Student: How does a binder grip a surface that mixes charged side chains, aromatic rings and the exposed backbone of a strand? That is the problem on this isopentenyl-diphosphate Delta-isomerase from a Magnetococcales bacterium.

The target sequence is: MEYTHVLLVDQNDQPIGEEEKLAAHQKGLLHRAFSIVVYRQGHQGVEVLLQKRASEKYHCAGQWSNTCCSHPQANQPMESCLTSRLKFEMGITGQQFHFAEKFIYKQPCKGGLTEHEVDHVYLAPFQPSAINPNPNEVEDYTWQPLTKLLDDIPQNPQNYTPWLLDVMKITFNHLQKNNQLKTA

The starting nanobody is: QVQLVETGGGLVQTGGSLRLSCKASGRTFSELHYGWFRQAPGKERDFVAKIGALSVSTTYADSVKGRFTISRDNASNMVYLLMNNLKPEDTAVYYCAALKNPVGDGLRPEDYDYWGQGTQVTVSS

Backbone model:
Amino acid sequence: MEYTHVLLVDQNDQPIGEEEKLAAHQKGLLHRAFSIVVYRQGHQGVEVLLQKRASEKYHCAGQWSNTCCSHPQANQPMESCLTSRLKFEMGITGQQFHFAEKFIYKQPCKGGLTEHEVDHVYLAPFQPSAINPNPNEVEDYTWQPLTKLLDDIPQNPQNYTPWLLDVMKITFNHLQKNNQLKTA
Amino acid sequence: QVQLVETGGGLVQTGGSLRLSCKASGRTFSELHYGWFRQAPGKERDFVAKIGALSVSTTYADSVKGRFTISRDNASNMVYLLMNNLKPEDTAVYYCAALKNPVGDGLRPEDYDYWGQGTQVTVSS
Repeated sequence: MEYTHVLLVDQNDQPIGEEEKLAAHQKGLLHRAFSIVVYRQGHQGVEVLLQKRASEKYHCAGQWSNTCCSHPQANQPMESCLTSRLKFEMGITGQQFHFAEKFIYKQPCKGGLTEHEVDHVYLAPFQPSAINPNPNEVEDYTWQPLTKLLDDIPQNPQNYTPWLLDVMKITFNHLQKNNQLKTA
Repeated sequence: QVQLVETGGGLVQTGGSLRLSCKASGRTFSELHYGWFRQAPGKERDFVAKIGALSVSTTYADSVKGRFTISRDNASNMVYLLMNNLKPEDTAVYYCAALKNPVGDGLRPEDYDYWGQGTQVTVSS
């Protein structure tokens, strides 16, 4: 699932071109991304599936992140990108994705690079599937209560990717708005 | 809601080997992360090894690295600690521990949610 280009967008998330992945990050160009949050009902309320990014990953190695993040490709439907990447990174199949929200994210990175994204957050209620992470992408995984994460990330930000709090807040708000925050 | 039972301890001579087993009961074995700790007389519980939900995700205390191997078998709900080249300094009660929602290092006893009752390992000179 290697890709060489990202889809450039304007501030209104309208496509304006493509750029080679490294060049886009060197220039801090705004491009489209997606975040997947797989969730389930647990005994302590909603739990989300986190991945621990492999030590060989270019960005945020060894930090806990939402289930999957990547970039959509030009001329591929978003549904195909979501399905393919979730299978590639986590070995998870058979999920249905629900758009929750998008937000602009800008973060300086190692090596003088800049992450500048319109991040599209998708939620997937977990349908039974094996979880077989790709060890080149994912070091480990865990299920976490969403409310516990919302409390812990501000107190221990070094354990988590910089975007995770925003993604978890979007997840919480979406589930709350749709009356899907079930308590035991 | 998770019970852990250690077995496999005993008396062994310096340079010998033992394999500790930890049987986990409960529906969530494959999702949990596991650790082994040990407590020598008059000392605190010390980290020995941990294993994540993925079998390749392992960490070892420096004092046992290269001699001890942690592993897990999801089909049998077992966690193992293979201890080779045992030394008198390895004499301790060994505890299996489980962690439901790992986010930190998992190197301290207070990071773990469930504990077994322990099994004695005695290494004679």

Tutor: Polar groups need partners when they lose their water, and nonpolar surfaces need a close fit. Every structure and binding effect here comes from computation, not experiment. Numbering runs sequentially along each chain, without an antibody scheme. Each substitution is in the binder, and each design is compared with the parent, the best so far.

Student: In CDR3, G104 only grazes the target's N159. What does G104A do?

Tutor: Predicted affinity is lower. Alanine makes no steady contact, and although the binder's V103 gains packing on the target's W64, it loses its backbone hydrogen bond there. The bond from binder N101 to the target's W143 backbone also goes. The loop may need glycine's flexibility.

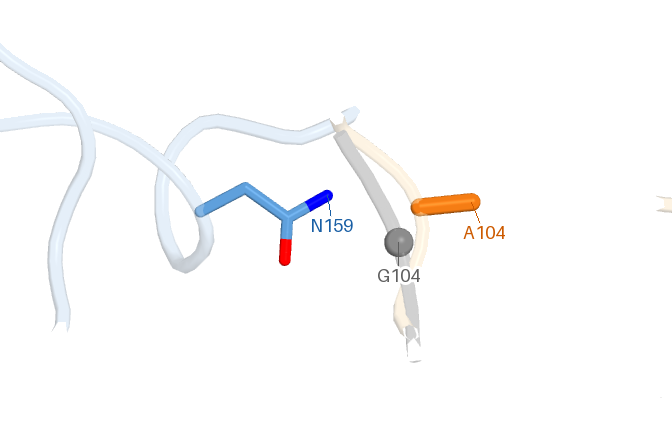
G104A is shown near N159, with the old side chain gray, the new one orange and target residues blue. In every panel, a dashed line is a polar contact in that particular model; the text counts only contacts that most of the models share.

Student: H33 in CDR1 hydrogen-bonds to the backbone of the target's Y141. How does H33N fare?

Tutor: It is computed to be strongly unfavorable, and no reliable binding pose emerges. Asparagine can form hydrogen bonds too, but may lack the reach or geometry for this one.

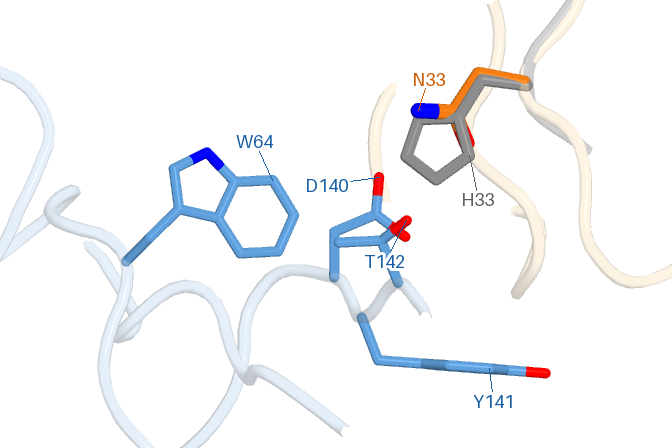
H33N is laid onto the parent's pose beside target W64, D140, Y141 and T142.

Student: Nearby, E31 forms a salt bridge with the target's R40. What about E31S?

Tutor: Predicted affinity is much lower, and the nanobody cannot be placed with confidence. Serine is short and neutral, so the arginine presumably loses its partner.

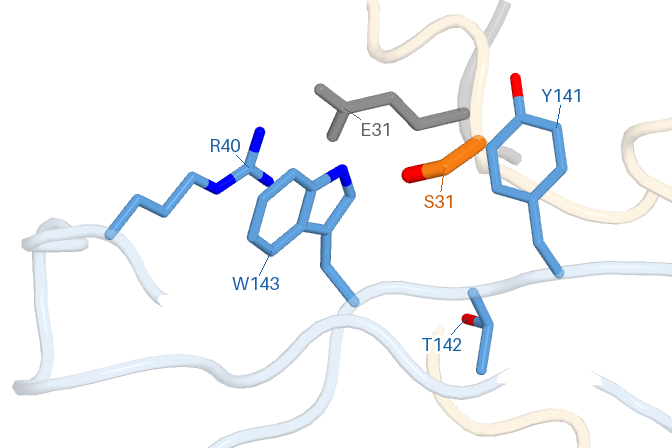
E31S is shown with target R40, Y141, T142 and W143.

Student: Take G52N, A53H and N101L together. In CDR2, G52 brushes the target's D140, while A53 bonds to D140 through its backbone and rests on Y141. In CDR3, N101 bonds to the W143 backbone and lies against P145.

Tutor: The combination is computed to be highly unfavorable, with no dependable pose. Larger residues could crowd CDR2, and leucine's side chain cannot hydrogen-bond, but the blame cannot be assigned to any one substitution.

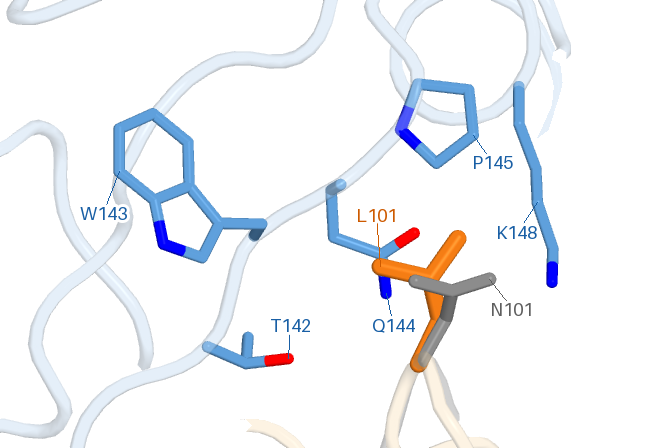
N101L is overlaid on the parent's pose near target T142, W143, Q144, P145 and K148.

Student: Suppose E31, the partner of the target's R40, becomes aromatic, as in E31F?

Tutor: Predicted affinity is far lower, and the binding mode is uncertain. A ring can stack against arginine, but here that apparently cannot replace a negative charge.

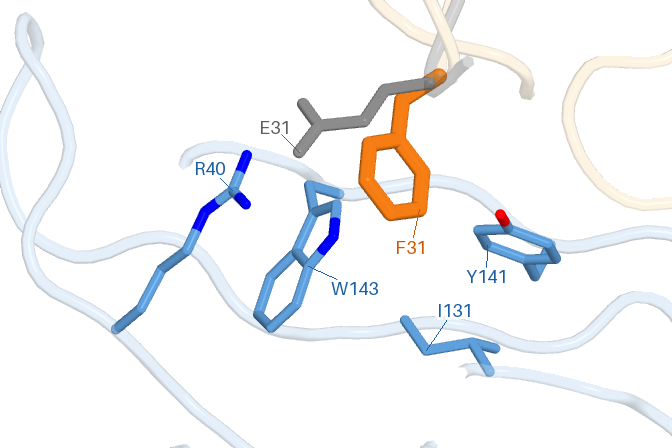
E31F is placed on the parent's pose among target R40, I131, Y141 and W143.

Student: K100 in CDR3 makes only glancing contact with the target's E47, T142 and W143. What follows from K100E?

Tutor: The charge reversal is computed to be favorable, and this design becomes the parent. E100 hydrogen-bonds to the target's H43 and, through its backbone, to T142. Binder R27 now packs on H43, N101 bonds to target Q44, and the V103 backbone bonds to target N159. The loop seems to settle better, whether from gaining glutamate or shedding lysine.

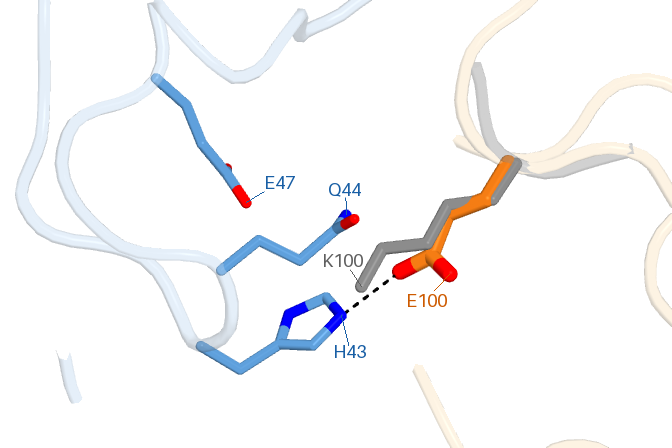
K100E is shown with target H43, Q44 and E47.

Student: V103 now has that bond to N159 and sits against the target's Y160. What does V103I change?

Tutor: Predicted affinity is higher, so isoleucine is carried forward. It packs against the target's W64, N159 and Y160, and the E100 backbone bonds to target Q144. E100 loses its bond to H43, and N101 its bonds to Q44 and W143. Fuller packing in this aromatic patch probably outweighs those losses.

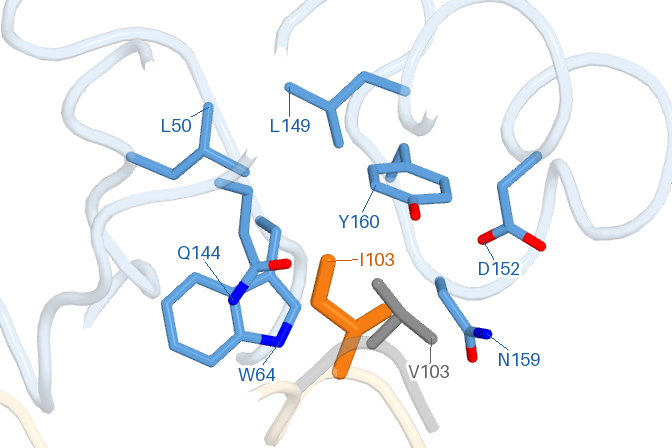
V103I is shown among target L50, W64, Q144, L149, D152, N159 and Y160.

Student: L99 in CDR3 has no steady contact with the target. And with L99F?

Tutor: That is computed to be very unfavorable. Phenylalanine makes no lasting contact either, yet the binder's I103 leaves W64, N159 and Y160 for the target's D152. The bulkier ring likely reshapes the loop from within.

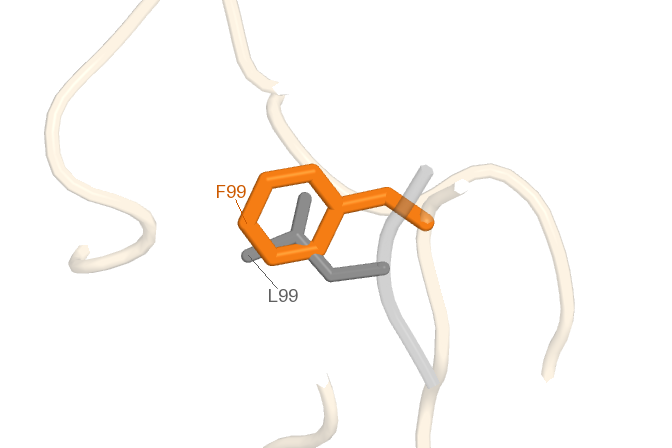
L99F is shown with no target residue close enough to draw.

Student: In this parent, E31 pairs with the target's R40 and also leans on W143. How does E31G compare?

Tutor: Predicted affinity is much lower. Glycine merely skims the target's Y141. Binder N101 regains contact with W143 and P145, but E100 loses its bond to Q144 and P102 its packing on W64. With serine, phenylalanine and glycine all faring badly, the salt bridge looks like an anchor.

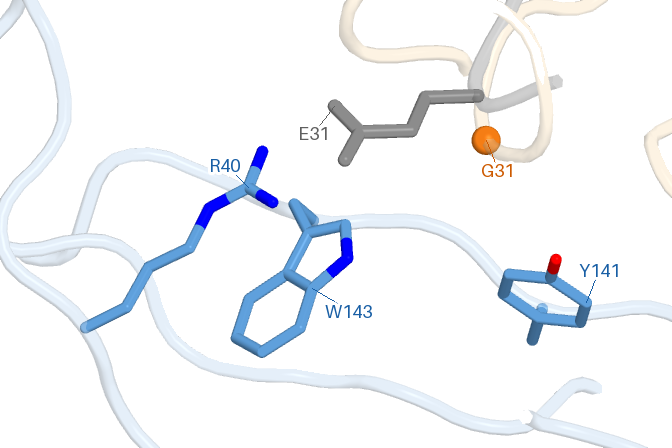
E31G is shown beside target R40, Y141 and W143.

Student: Consider L54M, T58I and D105A. L54 in CDR2 packs on the target's P133 and D140, with a backbone bond to D140. Neither T58 nor D105 touches the target steadily.

Tutor: Together they are computed to be favorable, and all three enter the parent. M54 spreads across the target's P133, P135, V138, E139, D140 and Y141, though without that backbone bond, and binder V56 now meets P135 and E139. I58 and A105 stay out of steady contact. Flexible methionine may suit this proline-containing loop, but its contribution is not isolated.

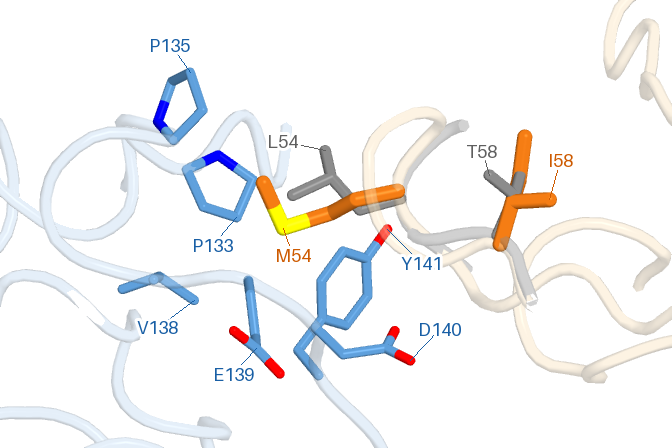
L54M and T58I are shown with target P133, P135, V138, E139, D140 and Y141.

Student: G52 lightly touches the target's acidic D140. What happens with G52R?

Tutor: Predicted affinity is far lower, and no trustworthy pose remains. Despite the complementary charge, there is probably too little room for arginine. Crowding would also fit the earlier design containing G52N.

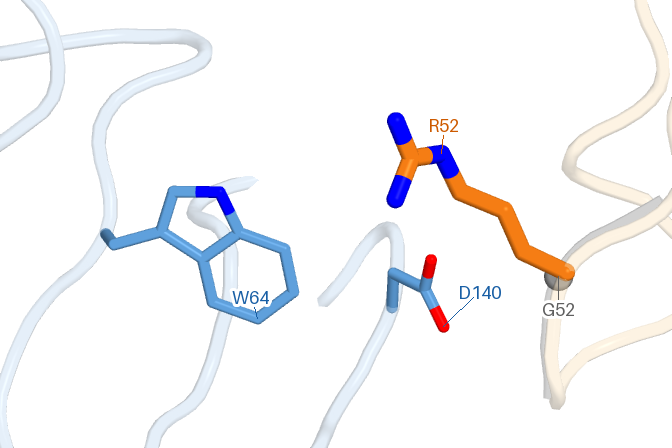
G52R is shown near target W64 and D140.

Student: P102 in CDR3 rests on the target's W64 and T142. How about P102I?

Tutor: It is computed to be unfavorable. Isoleucine keeps that packing and adds a backbone bond to target Q144. However, binder E100 and N101 lose their contacts with Q144, and V56 leaves P135. Proline's rigid ring may hold the loop in a shape that serves its neighbors.

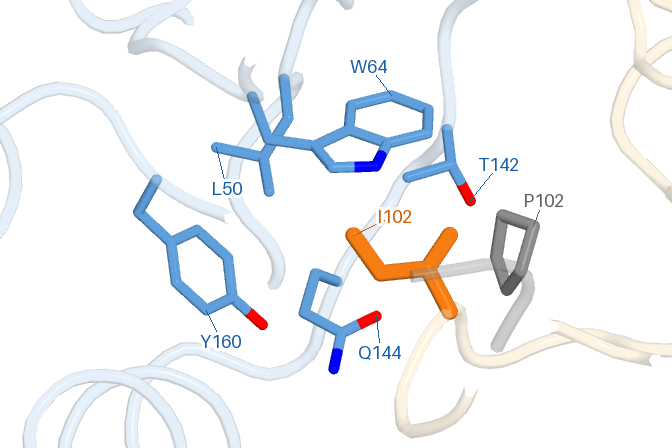
P102I is shown among target L50, W64, T142, Q144 and Y160.

Student: E100 bonds through its backbone to the target's Q144. What is the effect of E100S?

Tutor: Predicted affinity is essentially unchanged, and the parent keeps glutamate. Serine makes the same backbone bond. A negative charge seems unnecessary in this parent, so the gain from K100E may have come largely from removing lysine.

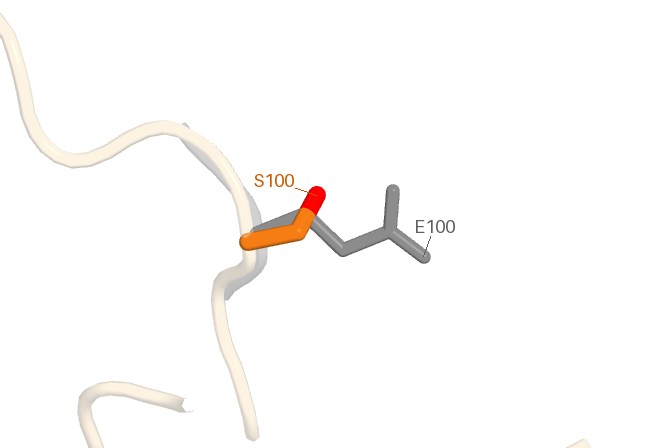
E100S is shown with no target residue near enough to include.

Student: G104 still only grazes the target's N159. What does G104Y give?

Tutor: Predicted affinity is lower, even though tyrosine hydrogen-bonds to the target's D152 and N156. The contacts do not explain this. Since alanine also loses ground, the backbone may prefer a shape most accessible to glycine.

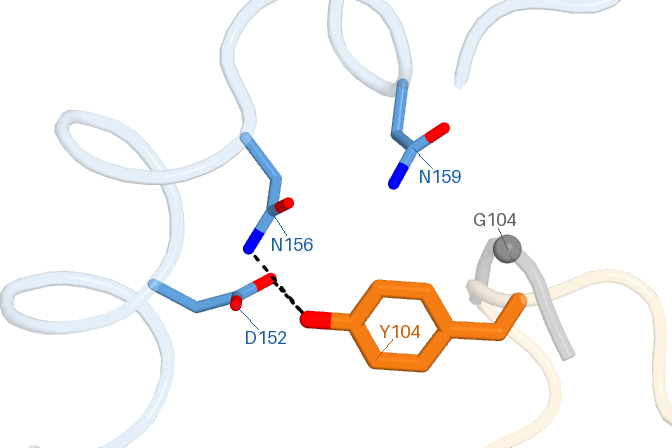
G104Y is shown with target D152, N156 and N159.

Student: S57 in CDR2 both hydrogen-bonds to and packs on the target's D140. Where does S57A land?

Tutor: It is computed to be about neutral, so serine stays. Alanine keeps the packing without the bond. The hydroxyl perhaps gains little by exchanging water for aspartate.

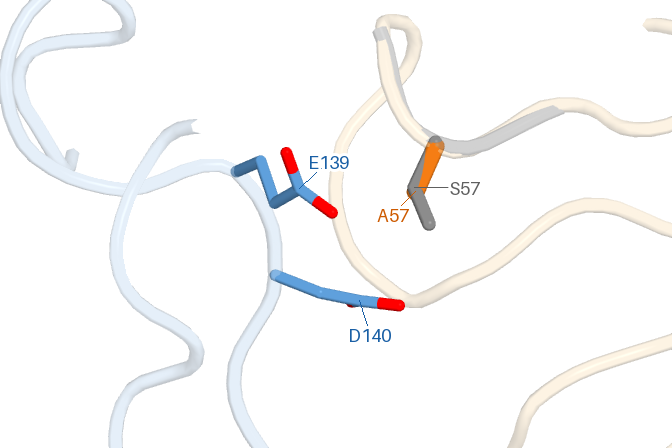
S57A is shown beside target E139 and D140.

Student: What about S30P, A53G and I103F? S30 in CDR1 skims the target's Y141, A53 packs on Y141 with a backbone bond to D140, and I103 lies against W64, N159 and Y160.

Tutor: Predicted affinity is much lower, and the complex has no convincing pose. Proline could distort CDR1, glycine removes a packing methyl, and phenylalanine may overfill the aromatic patch. Their effects cannot be separated.

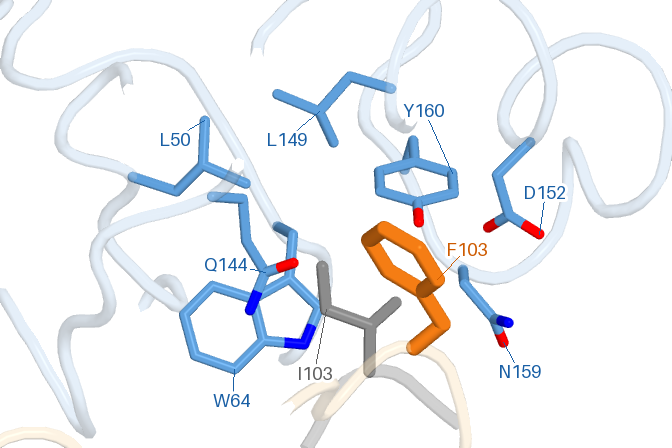
I103F is overlaid on the parent's pose among target L50, W64, Q144, L149, D152, N159 and Y160.

Student: Which design is best overall?

Tutor: The one carrying L54M, T58I, K100E, V103I and D105A. Its predicted affinity is far higher than the starting nanobody's, and its modelled interface is confident.

Its sequence is: QVQLVETGGGLVQTGGSLRLSCKASGRTFSELHYGWFRQAPGKERDFVAKIGAMSVSITYADSVKGRFTISRDNASNMVYLLMNNLKPEDTAVYYCAALENPIGAGLRPEDYDYWGQGTQVTVSS

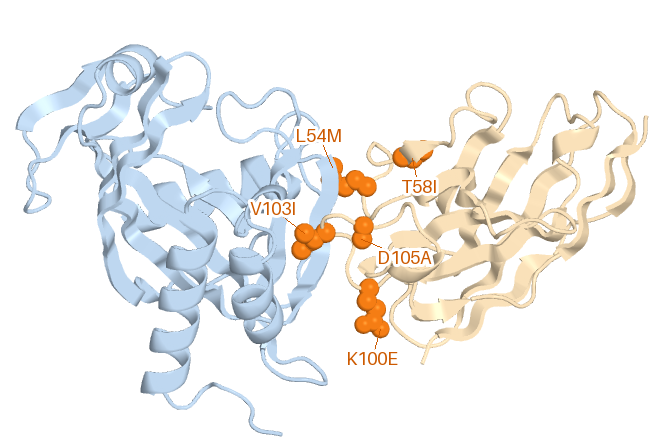
The whole final complex shows the target in pale blue and the binder in pale orange, with side chains that differ from the start as orange spheres.

Student: So what does this target want from a binder?

Tutor: The predictions favor glutamate at binder position 31 to pair with the target's R40, and histidine at 33 to reach the Y141 backbone. In CDR3, they favor proline at 102 against W64 and T142, and isoleucine at 103 against W64, N159 and Y160. In CDR2, A53 sits on D140 and Y141, while M54 and V56 cover the loop around P135, though none was tested alone.

Binder positions 57 and 100 look more tolerant, accepting alanine and serine respectively, although lysine at 100 fares less well than glutamate. The predictions argue against removing the charge at 31, adding bulk at 52 or 99, and replacing glycine at 104. They favor close packing that preserves the polar anchors and loop shapes over extra hydrogen bonds for their own sake.